The target was the molybdenum ABC transporter ATP-binding protein from Azonexaceae, or possibly one domain of it.

Target sequence: MDDDPLLIAAVVPPPGINADLPVRAFVADLRARGVRVAGLLQDMLPTASGCNICLVDIETGDSYPISQRLGSQSASCTLDPGALADASRVMRRIAEDGAELVVFNRFSGMEAEGDGFAGEMLDFMSCAIPVLTIVQEKHLPAWRHFTGGMACELPPEAQALDDWYARLGR

Starting design, an 84-residue minibinder: SLMTLEELIPDYREIIEKRAPDNPKVAEIIDEAEAGGFKTAYEMLAFLYKKLRKYLGEAEAIRIVLEMGAAAAEKREQKRAAAQ

In silico complex, binder last:
Amino acid sequence: MDDDPLLIAAVVPPPGINADLPVRAFVADLRARGVRVAGLLQDMLPTASGCNICLVDIETGDSYPISQRLGSQSASCTLDPGALADASRVMRRIAEDGAELVVFNRFSGMEAEGDGFAGEMLDFMSCAIPVLTIVQEKHLPAWRHFTGGMACELPPEAQALDDWYARLGR
Amino acid sequence: SLMTLEELIPDYREIIEKRAPDNPKVAEIIDEAEAGGFKTAYEMLAFLYKKLRKYLGEAEAIRIVLEMGAAAAEKREQKRAAAQ
Repeated sequence: MDDDPLLIAAVVPPPGINADLPVRAFVADLRARGVRVAGLLQDMLPTASGCNICLVDIETGDSYPISQRLGSQSASCTLDPGALADASRVMRRIAEDGAELVVFNRFSGMEAEGDGFAGEMLDFMSCAIPVLTIVQEKHLPAWRHFTGGMACELPPEAQALDDWYARLGR
Repeated sequence: SLMTLEELIPDYREIIEKRAPDNPKVAEIIDEAEAGGFKTAYEMLAFLYKKLRKYLGEAEAIRIVLEMGAAAAEKREQKRAAAQ
């Protein structure tokens, strides 16, 4: 029972290492093999504002710019609640339609507090659909609590991702 | 195996009683989970979350599941340390 393959995995990059790249490559490879991979990746849009983080729907390519400047005169950024709500609707649609692997761009402070995508992550975990995300080291204790210690922790490397997915038998 | 489902039930029941006292429908959820014949802790947690969400709403269900996950993670770590 406790030796069953773990359906939940987090890529845990060392500080300064960009885990988005190996995860994006892994997703592209699975999709090329006909696996239905759905969810959200994180990307950086070139903008003059410097508030350029967006979430990208894996299946449609639609983007949701989730950081925004507080006004044209402000140097600070905040999260765009409309874009976050739109991204949340994407995840709920995927839960209804199904997927063979679901990717969340991050597990971070919002999810650690039960906000952000925490509810959607739990929904997919409840459906026994494999879940992959990226967790920075500082959030790892909260991630372990969130998953009850039932998740694989992977380096940001193609072979680790491939080995994890192969163990699922999918 | 690091943990059996039977080992988790008492902790989960305690959390439910603390967070949703005097709620017989929610207390029944733990009884259903214990009787459910789940093969993995993952399946049992998935069942618990869906039921808790139905009766308590998403925000409270997430809080309960976070507390359940913390208890399970601690127990797994204690067992892992003891096995070394």

The site comprised the target's acidic N-terminus, a helical surface around G119–S126, and a helix end and loop spanning R144–M150. The binder faced it mainly with helices 3 and 4. All structures and outcomes were computed rather than measured, with each mutation judged by its predicted effect on the interface. Each mutant was built from and compared with the current lead, initially the starting design.

T40Y/A70N was predicted to destabilize the complex. Binder loop residue T40 had rested against target D4, while A70 in helix 4 shared a backbone hydrogen bond with target H145. The mutant could not be placed reliably, so its contacts offered no explanation.

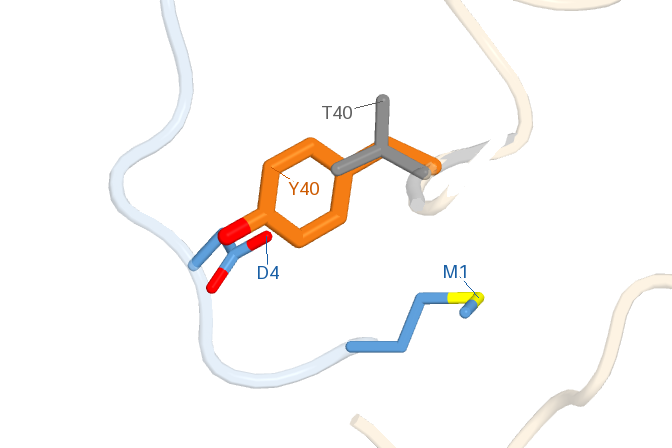
T40Y overlaid on the earlier design's pose near target M1 and D4, with the old side chain gray, the new one orange and target residues blue. Throughout, dashed lines are the polar contacts of just the one model drawn; the description keeps to bonds found in a majority of the models.

L2I left the modelled interface essentially unchanged. Leucine in the binder's N-terminal loop had contacted and hydrogen-bonded to target D2, whereas isoleucine only grazed target D3, suggesting that this attachment mattered little.

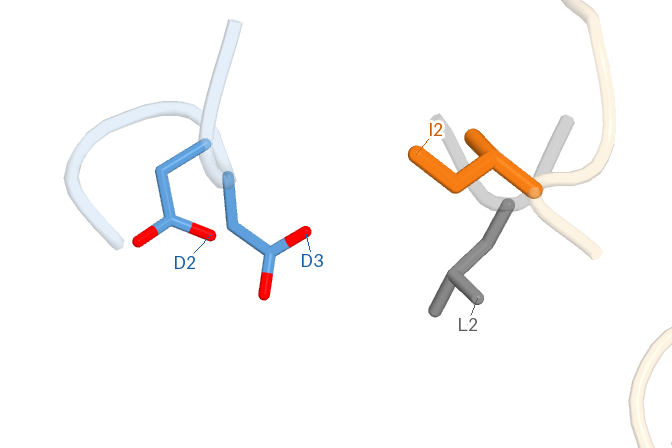
L2I beside target D2 and D3.

E58R, in helix 4, also made no appreciable difference to predicted stability. Glutamate had skimmed target G119; arginine lay against it and formed salt bridges with target E120 and D123. Despite the complementary charges, the starting design remained the current lead.

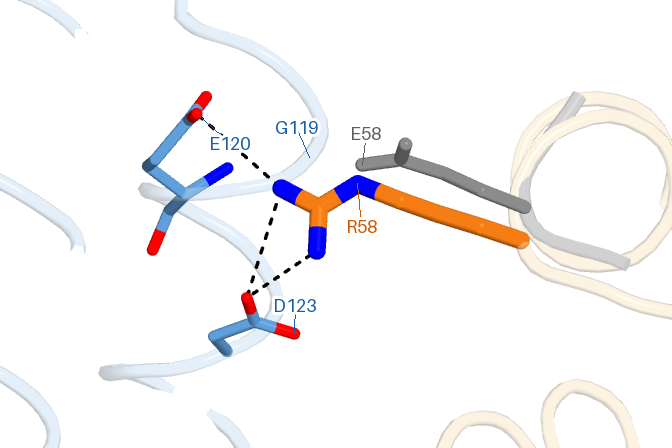
E58R with target G119, E120 and D123.

With L66M/A73Y, the modelled interface improved greatly, and both helix 4 mutations were carried forward. Methionine kept leucine's contact with target F146 and also reached A112 and G114, plausibly because its chain is longer and more flexible. Tyrosine extended alanine's coverage of target H145 and G148 to R144 and G149. This mutant alone could not separate their contributions.

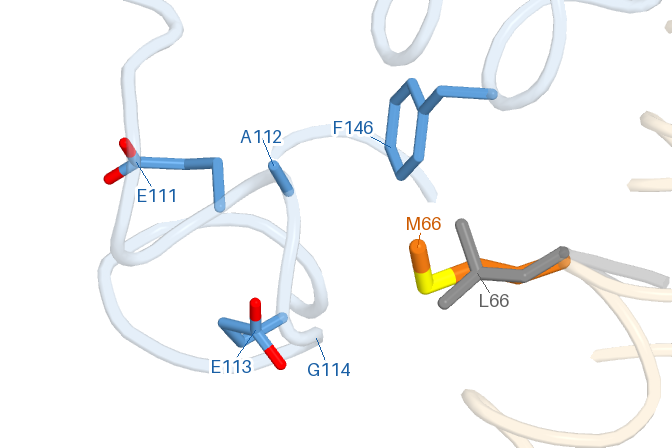
L66M among target A112, G114 and F146.

E58R/Y73A was predicted to destabilize the complex severely. Arginine gained a salt bridge to target E120, but alanine retained only G148 of the tyrosine's target contacts, and binder A70 lost its hydrogen bond to target H145. Since E58R alone had been neutral, removal of the aromatic ring was the likelier cause.

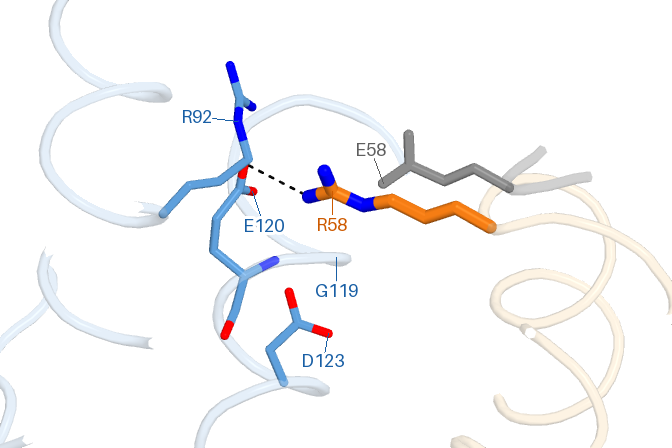
E58R near target R92, G119, E120 and D123.

A72L improved the modelled interface and joined the current lead. Alanine in helix 4 had scarcely reached target G148, whereas leucine nestled against both G148 and M150, probably adding useful nonpolar packing. Elsewhere, binder Y49 gained a hydrogen bond to target D123, and binder R76 lost one to G148.

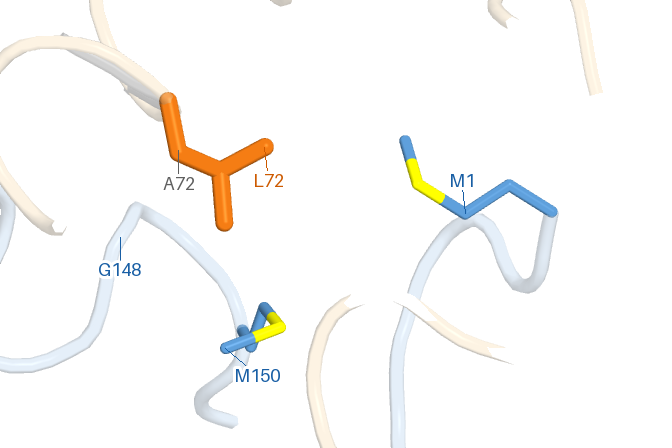
A72L beside target M1, G148 and M150.

Under K50N/G69D, the modelled interface deteriorated sharply. K50 in helix 3 had hydrogen-bonded to the backbone of target S126, and G69 in helix 4 lay close to target H145 and G148. A carboxylate may have been hard to accommodate there, but no dependable binding geometry emerged to show this.

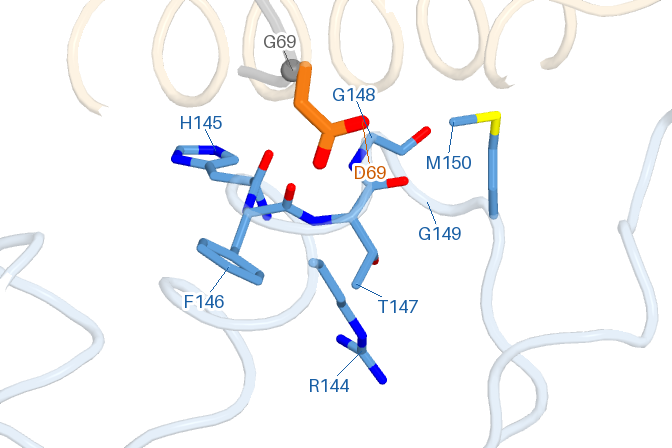
G69D overlaid on the earlier design's pose, facing target R144–M150.

The reversion M66L was predicted to destabilize the complex strongly. Leucine still touched target F146 but gave up A112 and G114, and binder L72 lost contact with target M150. This single change showed that methionine mattered in its own right, probably through reach and shape, since both side chains are hydrophobic.

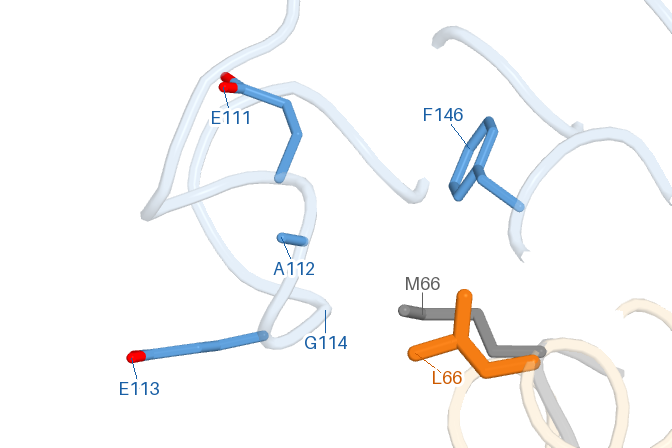
M66L among target A112, G114 and F146.

K39R/T40Y caused a large deterioration of the modelled interface. Both binder loop residues had brushed the target's N-terminus; afterwards, arginine found no lasting partner and tyrosine leaned on target P5. Binder Y42 and Y49 lost their hydrogen bonds to target M125 and D123, respectively, suggesting that the altered loop disturbed the seating of helix 3.

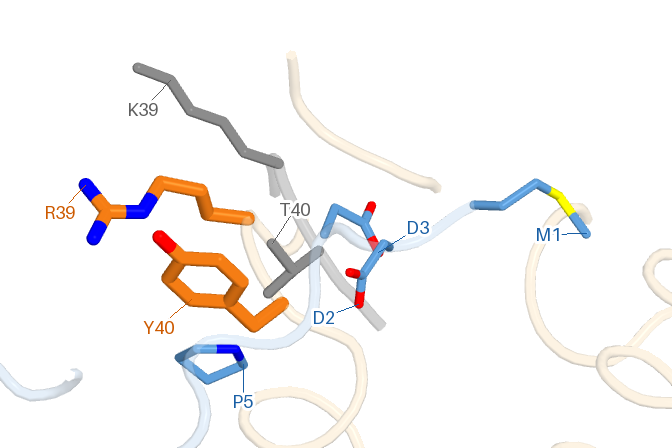
K39R/T40Y near target M1, D2, D3 and P5.

E58R/G69S was predicted to stabilize the complex and became the current lead. Arginine replaced a glutamate lying near the like-charged target D123 and formed salt bridges to E120 and D123. Serine, where glycine had made only glancing contact, hydrogen-bonded to the backbone of target F146. The earlier neutrality of E58R pointed toward serine, although the background had changed and either mutation could have contributed.

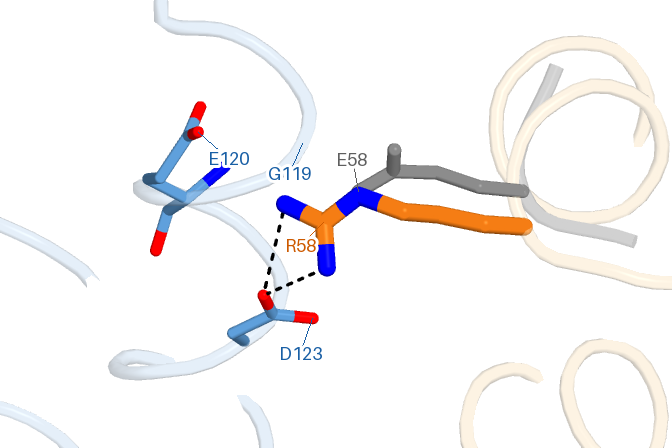
E58R facing target G119, E120 and D123.

The modelled interface deteriorated with A46G/L72R. Glycine in helix 3 nearly abandoned alanine's contact with target S126 and may have loosened the helix. Arginine stayed against target M150 and exchanged leucine's packing against G148 for a hydrogen bond to its backbone. Neither mutation could be blamed individually.

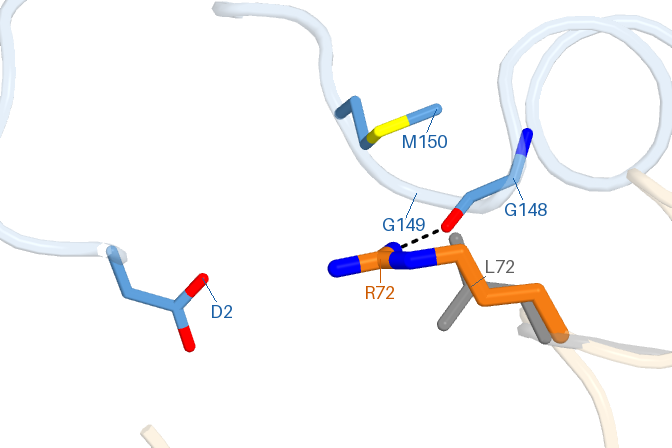
L72R with target D2, G148, G149 and M150.

A70H had little effect on predicted stability and was not retained. Like alanine, histidine lay against target H145 and kept the backbone-to-backbone hydrogen bond, an interaction that requires no particular side chain.

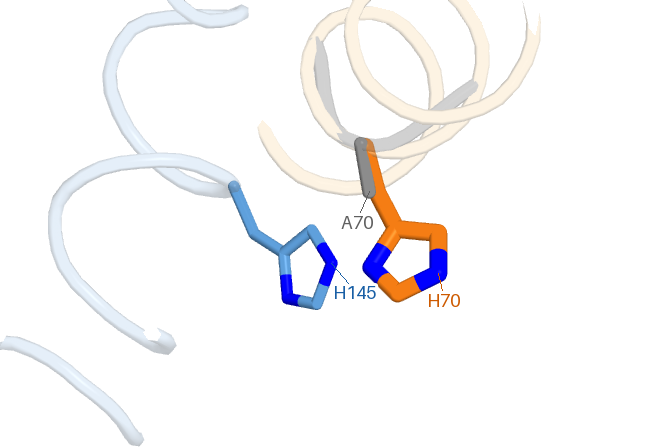
A70H beside target H145.

After R80H, the modelled interface was much as before, and the current lead stood. Arginine, late in helix 4, had only fleeting contact with target D2, and histidine had no consistent partner, as expected of a peripheral position.

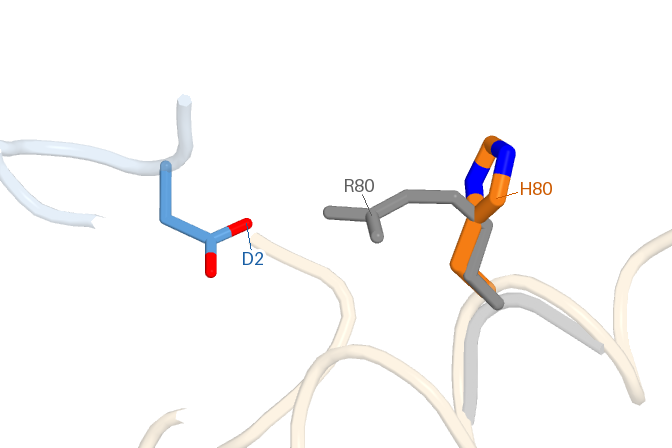
R80H near target D2.

K50N was predicted to be roughly neutral and was not adopted. Asparagine replaced lysine's packing against target S126 with a hydrogen bond. This tolerance implicated aspartate in the earlier K50N/G69D result, albeit in a different background.

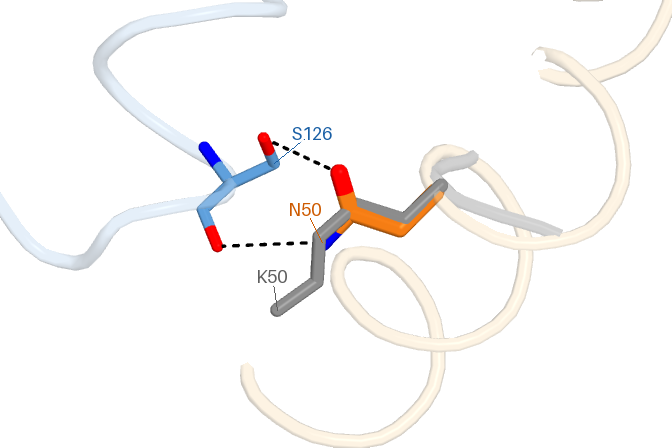
K50N beside target S126.

V65L/L72R was predicted to destabilize the complex substantially. Valine and leucine at binder position 65 both only grazed target L122. Arginine again bonded to the backbone of target G148 and touched M150, while binder Y42 lost its hold on target M125. Both mutants containing L72R had thus fared poorly, hinting at a preference for leucine, but neither isolated it.

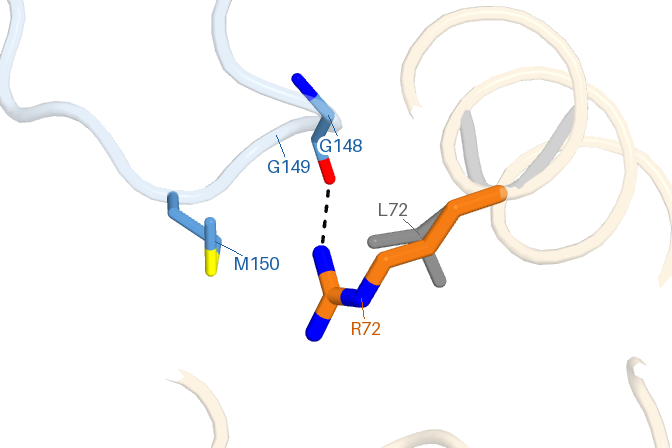
L72R with target G148, G149 and M150.

With Y49I, the modelled interface deteriorated markedly. Tyrosine in helix 3 had spanned target L122, D123 and S126 and hydrogen-bonded to D123; isoleucine reached only L122. Binder Y42 also lost contact with target P5 and L7. The shorter aliphatic chain apparently could not replace the ring and its hydroxyl.

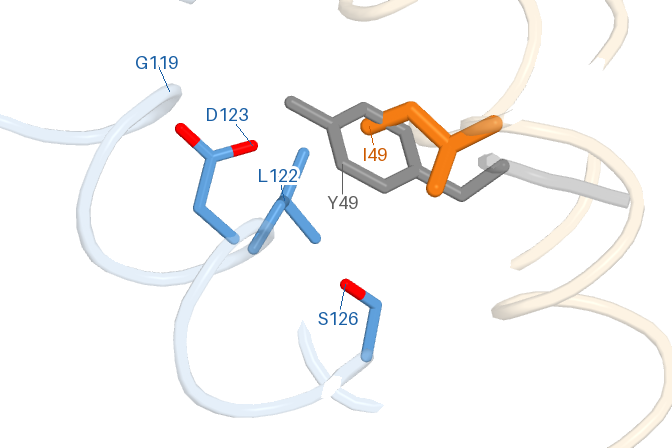
Y49I among target G119, L122, D123 and S126.

Y49L/A70Q was predicted to destabilize the complex. Leucine, like isoleucine, retained only target L122, while glutamine preserved alanine's interactions with target H145. Binder Y42 shifted its contacts toward target T147. Loss of Y49 was the more plausible cause, though the paired mutation left this uncertain.

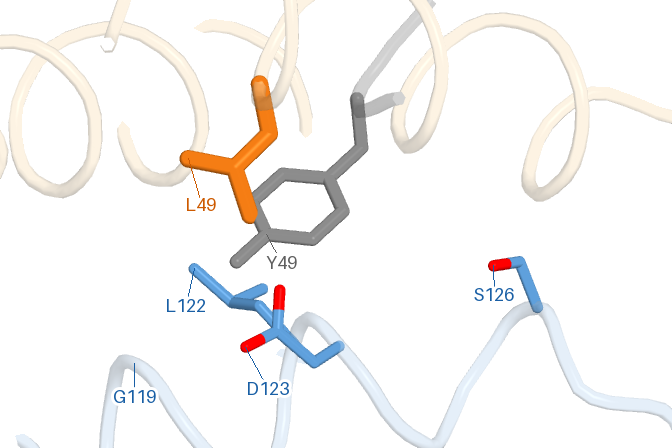
Y49L among target G119, L122, D123 and S126.

The best design carried E58R/L66M/G69S/A72L/A73Y. Its modelled interface was greatly improved over the start and was predicted with confidence.

Final sequence: SLMTLEELIPDYREIIEKRAPDNPKVAEIIDEAEAGGFKTAYEMLAFLYKKLRKYLGRAEAIRIVMEMSAALYEKREQKRAAAQ

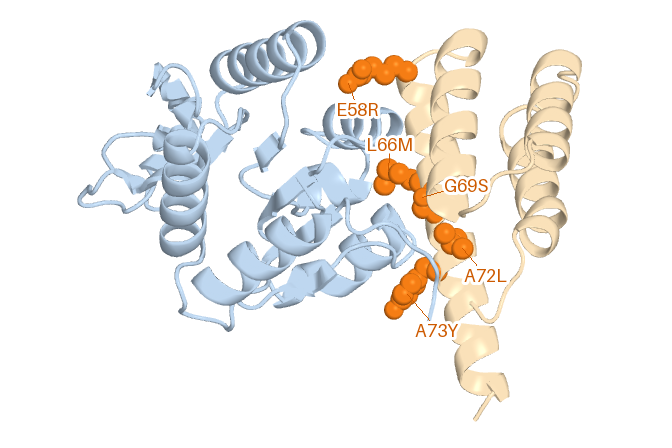
The final complex, with the target pale blue, the binder pale orange and side chains differing from the start as orange spheres.

Overall, the predictions favored a binder with tyrosine at 49 to cover target L122–S126 and hydrogen-bond to D123, methionine at 66 to span target G114 and F146, and tyrosine at 73 to lie across target R144–G149. Leucine at 72 added nonpolar contact with target M150. Serine at 69, bonded to the target backbone, and arginine at 58, facing the acidic target E120 and D123, were favored as a pair. Binder Y42, I62 and R53 supplied further packing and a salt bridge but were never varied, while positions 2, 50, 70 and 80 tolerated the single substitutions tried.

The predictions argued against aliphatic replacements for Y49, leucine at 66 and probably alanine at 73. Aspartate at 69, tyrosine at 40 and arginine at 72 also appeared unfavorable, with less certainty because each was tested only alongside another mutation.